Interviewer: How does a small helical protein grip a surface where charged groups, aromatic rings and aliphatic side chains lie side by side? That is the problem posed by this site on the group-specific protein from Bacillus.

The target sequence is: MKCRICNVDESEYLSELCKQCSYLLRMGYTEEDVKEVRSGTYKVTDYDYFVSYSYVKGNSHGFDNDLINIFEHPSEKGILWIKEVQTRIKNKYKYAEVKIINFQRFVDYK

The starting minibinder, 90 residues long, is: MSEKDQQNLNVVLLMIRGLGRELNEVDDDEDEKRVLSKFQEEQGEDLVEYMRDIPDEKERKRVARIFRSQFAGSDAAEEFVEDLLDRVDQ

Predicted structure:
Amino acid sequence: MKCRICNVDESEYLSELCKQCSYLLRMGYTEEDVKEVRSGTYKVTDYDYFVSYSYVKGNSHGFDNDLINIFEHPSEKGILWIKEVQTRIKNKYKYAEVKIINFQRFVDYK
Amino acid sequence: MSEKDQQNLNVVLLMIRGLGRELNEVDDDEDEKRVLSKFQEEQGEDLVEYMRDIPDEKERKRVARIFRSQFAGSDAAEEFVEDLLDRVDQ
């Protein structure tokens, strides 16, 4: 029996869902997001973002920029990845604090 | 690449993204190791299998680069990623 959500893979034993769709729902993706991804109407891809940020390190503070690779699904724009990017930059350069000031996605030429 | 190959690639990327989100929500090394261990038990070999099935070497290398970059800065996560990617290459 095909999975109720994606209609691509077979459902697991005693379930309406395949393994992959079940996993994605457990991770917090909505049923509609999973349908878009599994049906092929949206392609999950990554983009490079130019980000500018402020930082604190020890007694120093300043501003810098970086190129950060981010996955996007339509429902994940904005708030969700900003916290993650701040954490990644903080860990990468050992900053005490990072705040994103501005960002710009490079256009996908594919 | 076929529509089915793209759908499978989407699943791989979202599995990686989901693990990254879980790790971002914990502050403690012990909690981080628990998250990684649970992911390996539940999804780890599936992820290896899906990555082996990516037909385009360029795409497979790109996914590996993404995986490495997603977890840079954490020793436990970096070790987990390299161990998993070694299994993809076996």

Designer: Burying nonpolar surface helps only if the polar groups buried alongside it find partners. Every structure and binding change here is a computational prediction, not an experimental observation.

Interviewer: The first candidate combines N24A in the binder's helix 1 with I66K in helix 3. What do the old residues touch?

Designer: That is unknown, as the starting design cannot be placed reliably on the target. The pair gives a predicted gain and becomes the parent sequence for what follows. Ala24 rests against the target's Lys83 and Glu84, while Lys66 forms a salt bridge with target Asp46, hydrogen-bonds to Asn69 and lies along Phe71. Lysine's long stem and charged tip plausibly suit that mixed patch, but either mutation could be responsible.

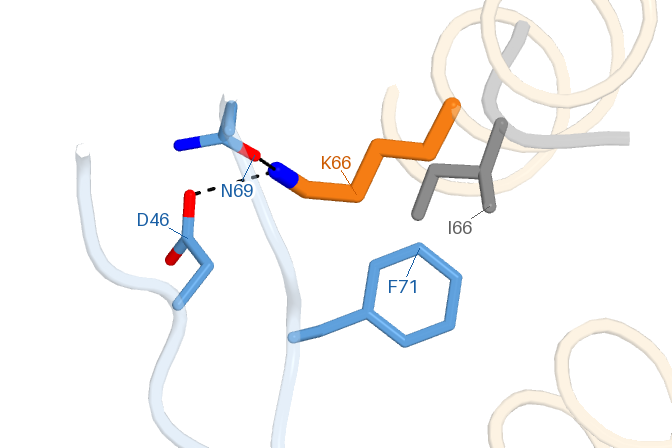
I66K beside target Asp46, Asn69 and Phe71, with the old side chain gray, the new one orange and target residues blue. These views use one predicted model apiece and draw its polar contacts as dashes; the text counts only contacts that most of the models share.

Interviewer: What about E3D in helix 1 with A72L in a loop?

Designer: Glu3 only grazes the target's Ser39, Gly40 and Thr41, and Ala72 its Asn91. Predicted binding is essentially unchanged, so the parent stays. Asp3 makes no lasting contact and Leu72 just brushes target Arg88, Asn91 and Lys92, suggesting that both are peripheral.

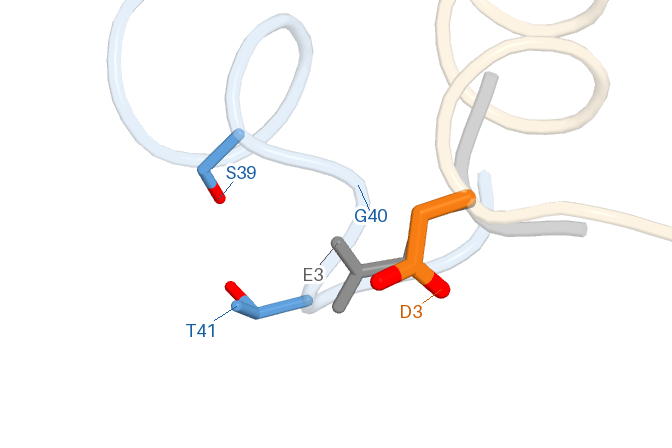
E3D with target Ser39, Gly40 and Thr41.

Interviewer: F39I changes a helix 2 residue that lies against the target's Tyr23. How does it fare?

Designer: The candidate is expected to be a weaker binder. Ile39 loses that contact, probably because a short, branched side chain cannot reach the tyrosine as a ring does. New packing elsewhere does not compensate.

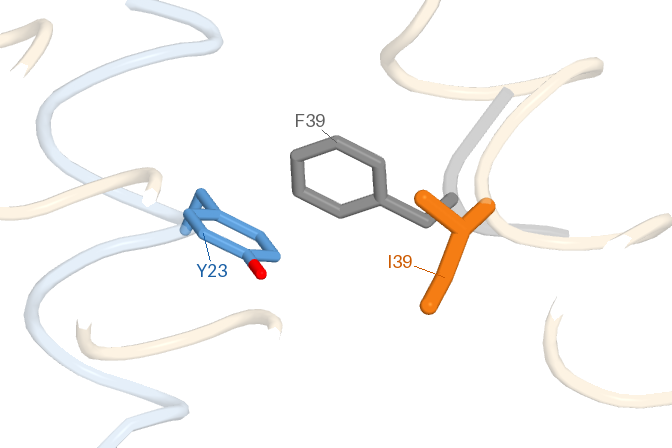
F39I with target Tyr23.

Interviewer: And E3S together with A24Q?

Designer: Glu3 skims the target's Ser39 to Thr41, while Ala24 sits against its Lys83 and Glu84. The result is a large predicted loss, with no dependable binding arrangement left. Both designs with an amide at position 24 share that problem, hinting that the spot needs something small, though E3S may contribute.

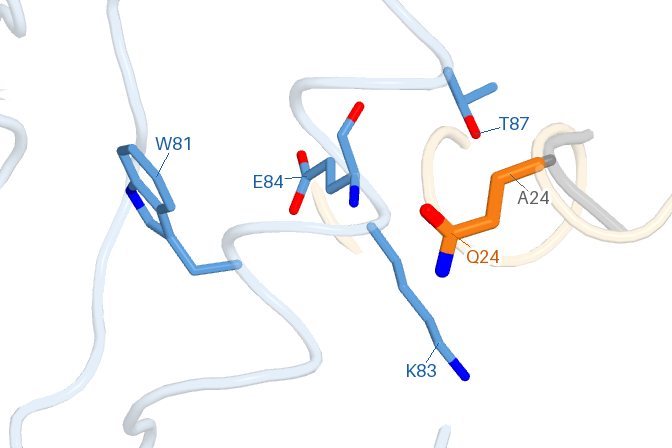
A24Q with target Trp81, Lys83, Glu84 and Thr87.

Interviewer: Leu19, in helix 1, hydrogen-bonds through its backbone to target Tyr23. What does L19Y do?

Designer: It brings a predicted loss. The backbone bond survives, but the binder's Phe39 leaves target Tyr23 and Ala24 leaves target Lys83. The ring may disturb how the helices sit without adding a contact of its own.

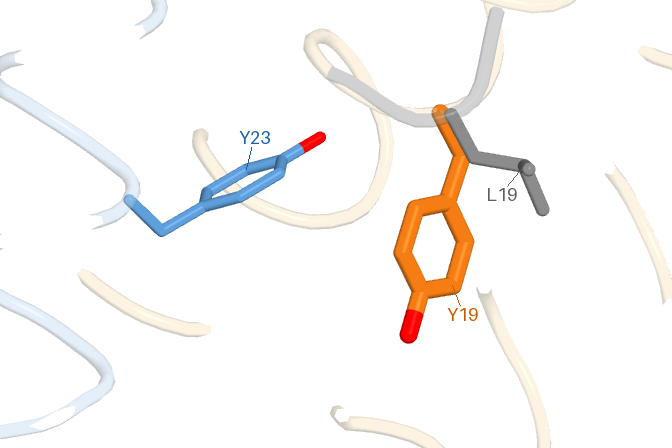
L19Y with target Tyr23.

Interviewer: Gln43, in helix 2, also leans on target Tyr23. What happens with Q43F?

Designer: This one is expected to be a stronger binder, and it becomes the parent sequence. Phe43 covers the target's Lys19 as well as Tyr23, and the binder's Glu22 and Gly18 backbone gain hydrogen bonds to that tyrosine. A flat nonpolar face probably suits the tyrosine ring and lysine stem better than an amide, outweighing a lost salt bridge between binder Glu42 and target Arg26.

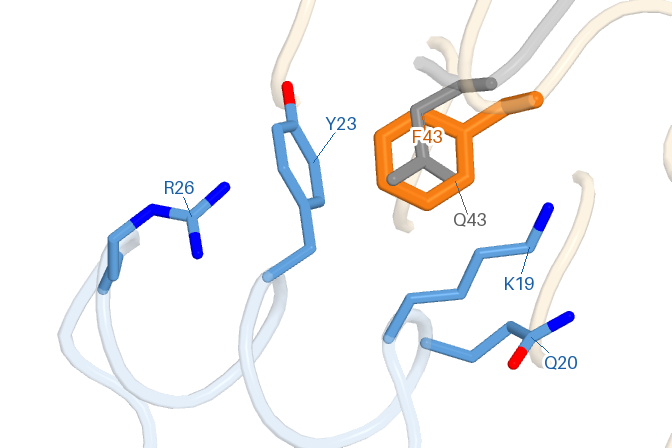
Q43F with target Lys19, Gln20, Tyr23 and Arg26.

Interviewer: Next is N10D in helix 1. What is the asparagine doing?

Designer: It hydrogen-bonds to the target backbone at Val37, Tyr42 and Val44, and nestles against the valines. Replacing it gives a predicted loss. Asp10 keeps only the bond to Val44, while touching that residue and target Lys43. Asparagine both donates and accepts hydrogen bonds, whereas aspartate only accepts, which likely leaves backbone carbonyls without a partner.

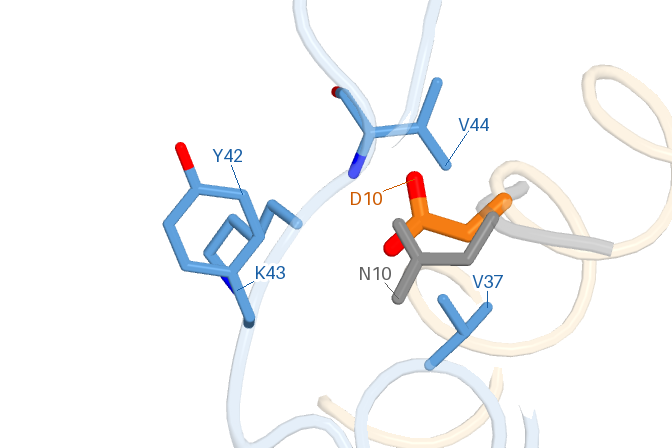
N10D with target Val37, Tyr42, Lys43 and Val44.

Interviewer: How about E22I, further along that helix?

Designer: Glu22 hydrogen-bonds to target Tyr23 and lies against it and Met27. A weaker binder is expected. Ile22 hardly reaches Met27, and the backbone bonds from binder Gly18 and Leu19 to Tyr23 vanish too. The glutamate seems to help hold a whole network around the tyrosine.

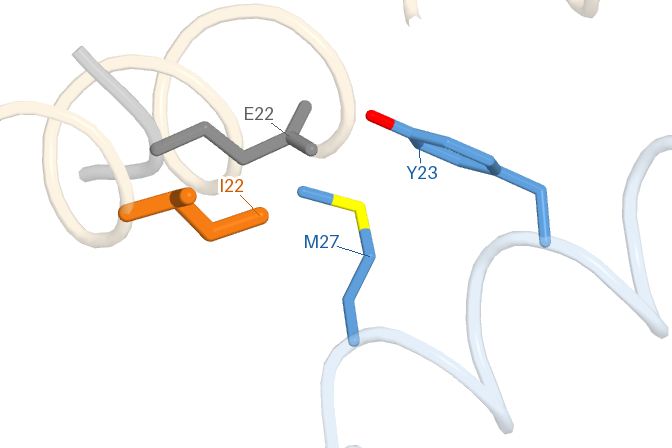
E22I with target Tyr23 and Met27.

Interviewer: Take E3P with L13I, both in helix 1.

Designer: Glu3 now rests on target Gly40, and Leu13 on target Val44 and Phe71. Together the mutations produce a predicted loss. Pro3 makes only glancing contact, while Ile13 keeps leucine's partners. Both new residues favor helices less, but the contacts do not show which is at fault.

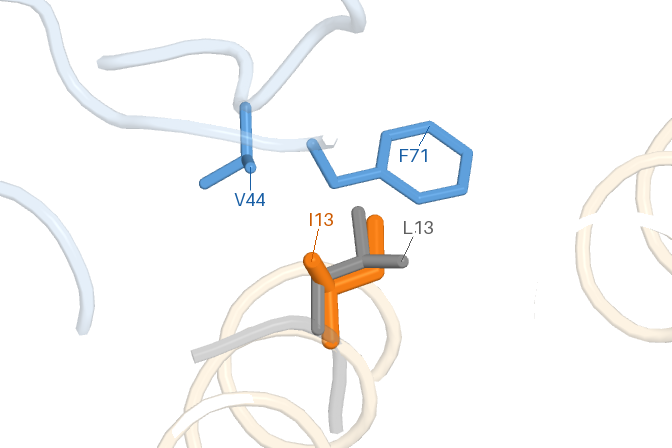
L13I with target Val44 and Phe71.

Interviewer: Gln7, in helix 1, touches the target's Val8 and Arg38 and hydrogen-bonds to the Arg38 backbone. What comes of Q7G?

Designer: A predicted gain, and the mutation is carried into the parent sequence. Gly7 itself scarcely meets the target, but binder Leu14 now reaches target Glu72 and binder Tyr50 hydrogen-bonds to target Asp9. Removing the side chain may let the binder settle into a better fit.

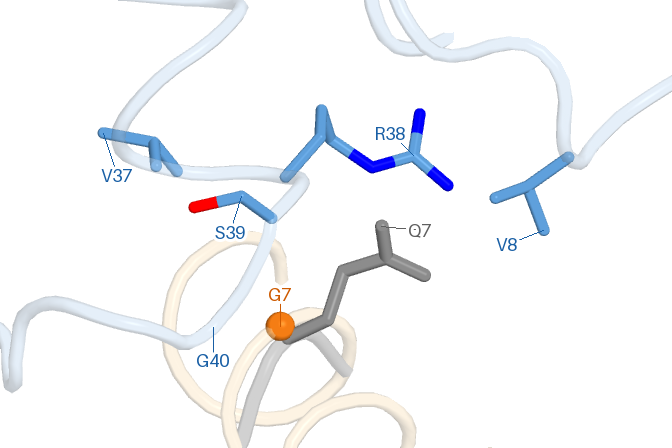
Q7G with target Val8, Val37, Arg38, Ser39 and Gly40.

Interviewer: What if L19F and E22I come together?

Designer: The Leu19 backbone and the Glu22 side chain both hydrogen-bond to target Tyr23. This candidate is expected to be a much weaker binder. Phe19 retains the backbone bond, but Ile22 contacts target Met27 instead, and binder Gly18 loses its bond to the tyrosine. The damage seen with E22I alone may be compounded by a ring at position 19.

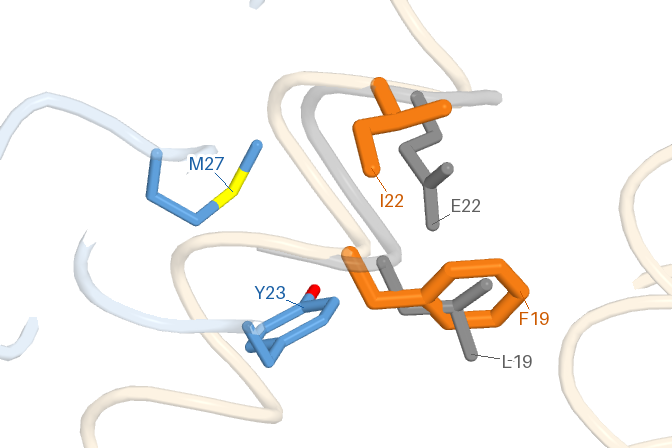
E22I and L19F with target Tyr23 and Met27.

Interviewer: And E22G with Y50N?

Designer: Glu22 holds target Tyr23, while Tyr50, in helix 2, hydrogen-bonds to target Asp9 and Gln20. The predicted loss is large. Gly22 has no stable contact, Asn50 only just reaches Gln20, and binder Phe39 comes off Tyr23. Both replacements appear too short for the original bonds, though their shares cannot be separated.

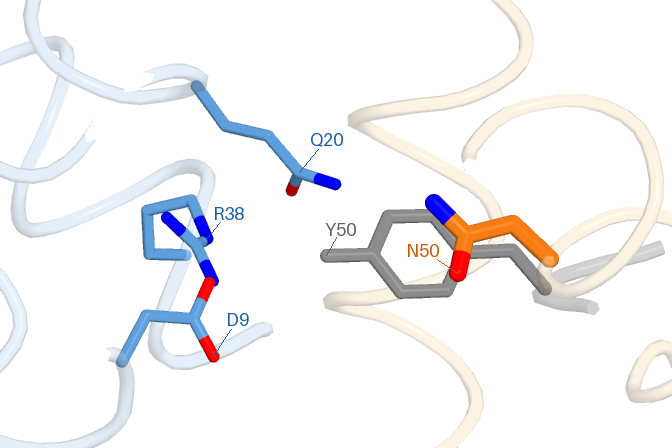
Y50N with target Asp9, Gln20 and Arg38.

Interviewer: Another candidate pairs N8I with L19F in helix 1.

Designer: Asn8 lightly brushes target Arg38, and Leu19 has its backbone bond to target Tyr23. A much weaker binder is expected. Ile8 has no steady partner and Phe19 keeps the bond, while binder Leu14, Met15 and Arg21 lose contacts. Every candidate with a ring at 19 has done worse, suggesting unwelcome bulk, although N8I is not tested alone.

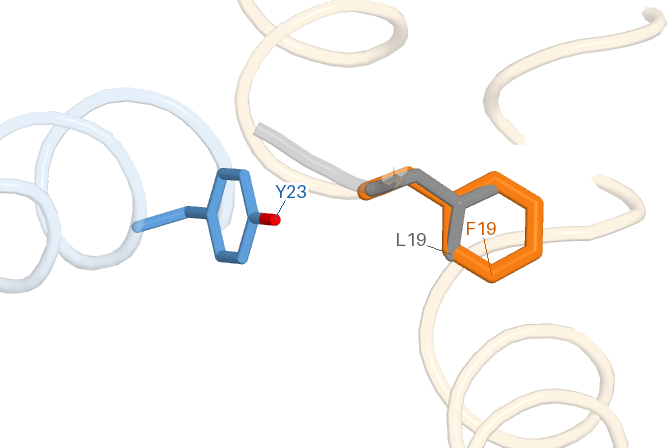
L19F with target Tyr23.

Interviewer: What about G20R in helix 1 with F43W?

Designer: Gly20 is at the edge of contact with target Glu84, and Phe43 covers target Lys19 and Tyr23. There is a large predicted loss, and the binder shifts position. Arg20 lands near the target's Arg88, positive against positive, while Trp43 keeps the old partners and adds target Arg26. Repulsion, extra bulk or both could be responsible.

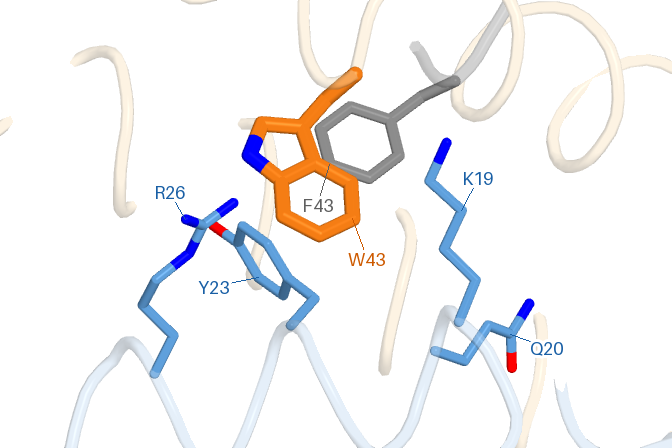
F43W with target Lys19, Gln20, Tyr23 and Arg26.

Interviewer: Arg21, in helix 1, hydrogen-bonds to the target's Met27 backbone and lies against Met27, Trp81 and Glu84. What does R21K do?

Designer: Predicted binding stays about level, and the parent is retained. Lys21 makes only faint contact with target Tyr29, Glu76 and Glu84. The contacts do not explain this tolerance, though keeping a positive charge near the glutamates may be enough.

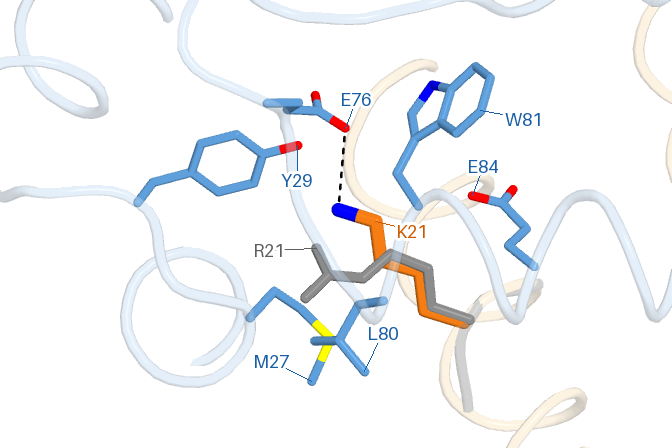
R21K with target Met27, Tyr29, Glu76, Trp81 and Glu84.

Interviewer: And L14R combined with R21A?

Designer: Leu14, in helix 1, sits among the target's Tyr29, Val37, Val44 and Glu72, and Arg21 has the contacts just described. The pair yields a large predicted loss. Arg14 forms salt bridges with target Asp33 and Glu76 and a hydrogen bond to Tyr42, while Ala21 merely grazes Glu84. Burying a charge in a largely nonpolar pocket may cost more than those bonds return, but the trimmed Arg21 could also matter.

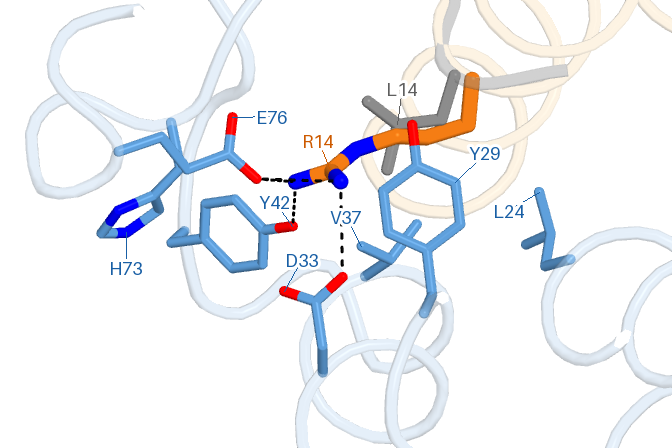
L14R with target Leu24, Tyr29, Asp33, Val37, Tyr42 and Glu76.

Interviewer: Leu13 lies against target Val44 and Phe71. How does L13Y fare?

Designer: It is expected to be a weaker binder. Tyr13 touches the same residues, while binder Met15 loses target Gln20. The contacts say little about why, but with isoleucine also part of a loss, leucine's shape may fit best.

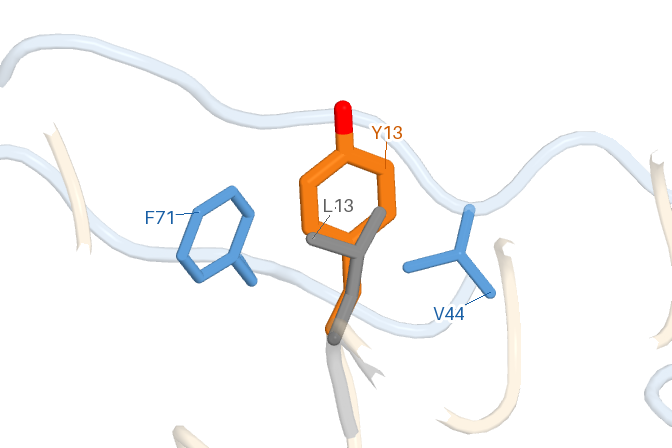
L13Y with target Val44 and Phe71.

Interviewer: Consider E3Y with Q70V in helix 3.

Designer: Glu3 rests on target Gly40 and Gln70 on target Arg88. The outcome is a predicted loss. Tyr3 only skims the target's Ser39 and Gly40, and Val70 still meets Arg88. Neither gains a substantial new contact, and the cause remains unclear.

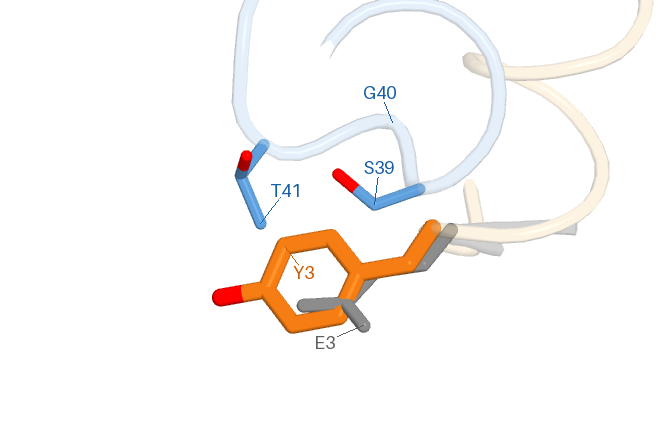
E3Y with target Ser39, Gly40 and Thr41.

Interviewer: What about R62V in helix 3 with A72G?

Designer: Arg62 forms a salt bridge with the target's Asp46 but sits near its positively charged Lys110, and Ala72 hardly touches target Asn91 and Lys92. No real change in binding is predicted, so the parent stands. Val62 falls out of contact and Gly72 remains marginal. Losing an attraction and a repulsion together may cancel out, with binder Lys66 still engaging target Asp46.

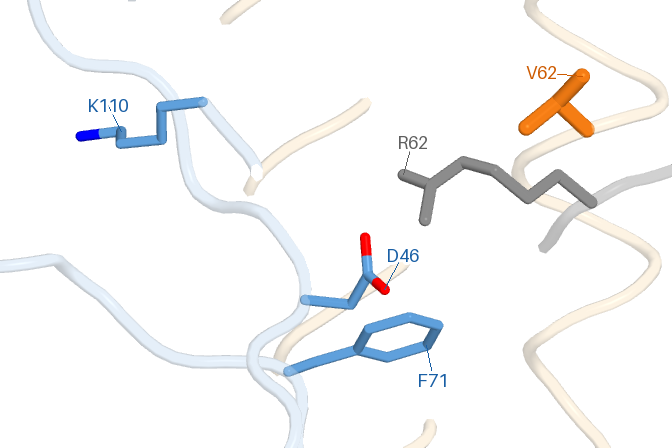
R62V with target Asp46, Phe71 and Lys110.

Interviewer: Which design comes out best overall?

Designer: The one carrying Q7G, N24A, Q43F and I66K. It is expected to be a much stronger binder than the start, and its interface is modelled with confidence.

Its sequence is: MSEKDQGNLNVVLLMIRGLGRELAEVDDDEDEKRVLSKFQEEFGEDLVEYMRDIPDEKERKRVARKFRSQFAGSDAAEEFVEDLLDRVDQ

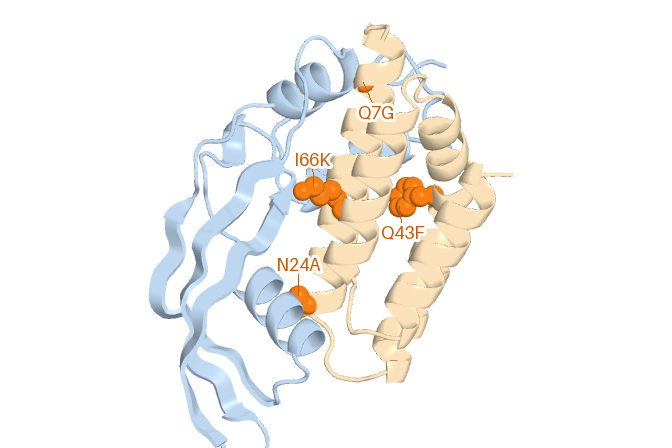
The final complex, with the target pale blue, the binder pale orange and side chains that differ from the start as orange spheres.

Interviewer: So what does this target want from a binder?

Designer: The predictions favor helix 1 as the main contact surface. They favor asparagine at binder position 10, bonding to the target backbone, and leucines at 13 and 14 against the nonpolar patch around target Val44. In the final model, binder Arg17 also pairs with target Glu76 and Glu84, though no mutation tests it.

Around target Tyr23, they favor phenylalanines at binder positions 39 and 43 and a hydrogen-bonding glutamate at 22. Glycine is preferred to glutamine at 7. With less certainty, since the mutations come in pairs, they favor alanine at 24, tyrosine at 50 and a lysine at 66 that reaches target Asp46. Position 21 accepts either arginine or lysine, and 62 and 72 appear tolerant.

The changes to avoid are aspartate at 10, rings at 13 or 19, and isoleucine at 22 or 39. Arginine at 14 or 20 and an amide at 24 are also suspect. Against this target, a side chain's fit appears to matter more to predicted binding than the new contacts it can add.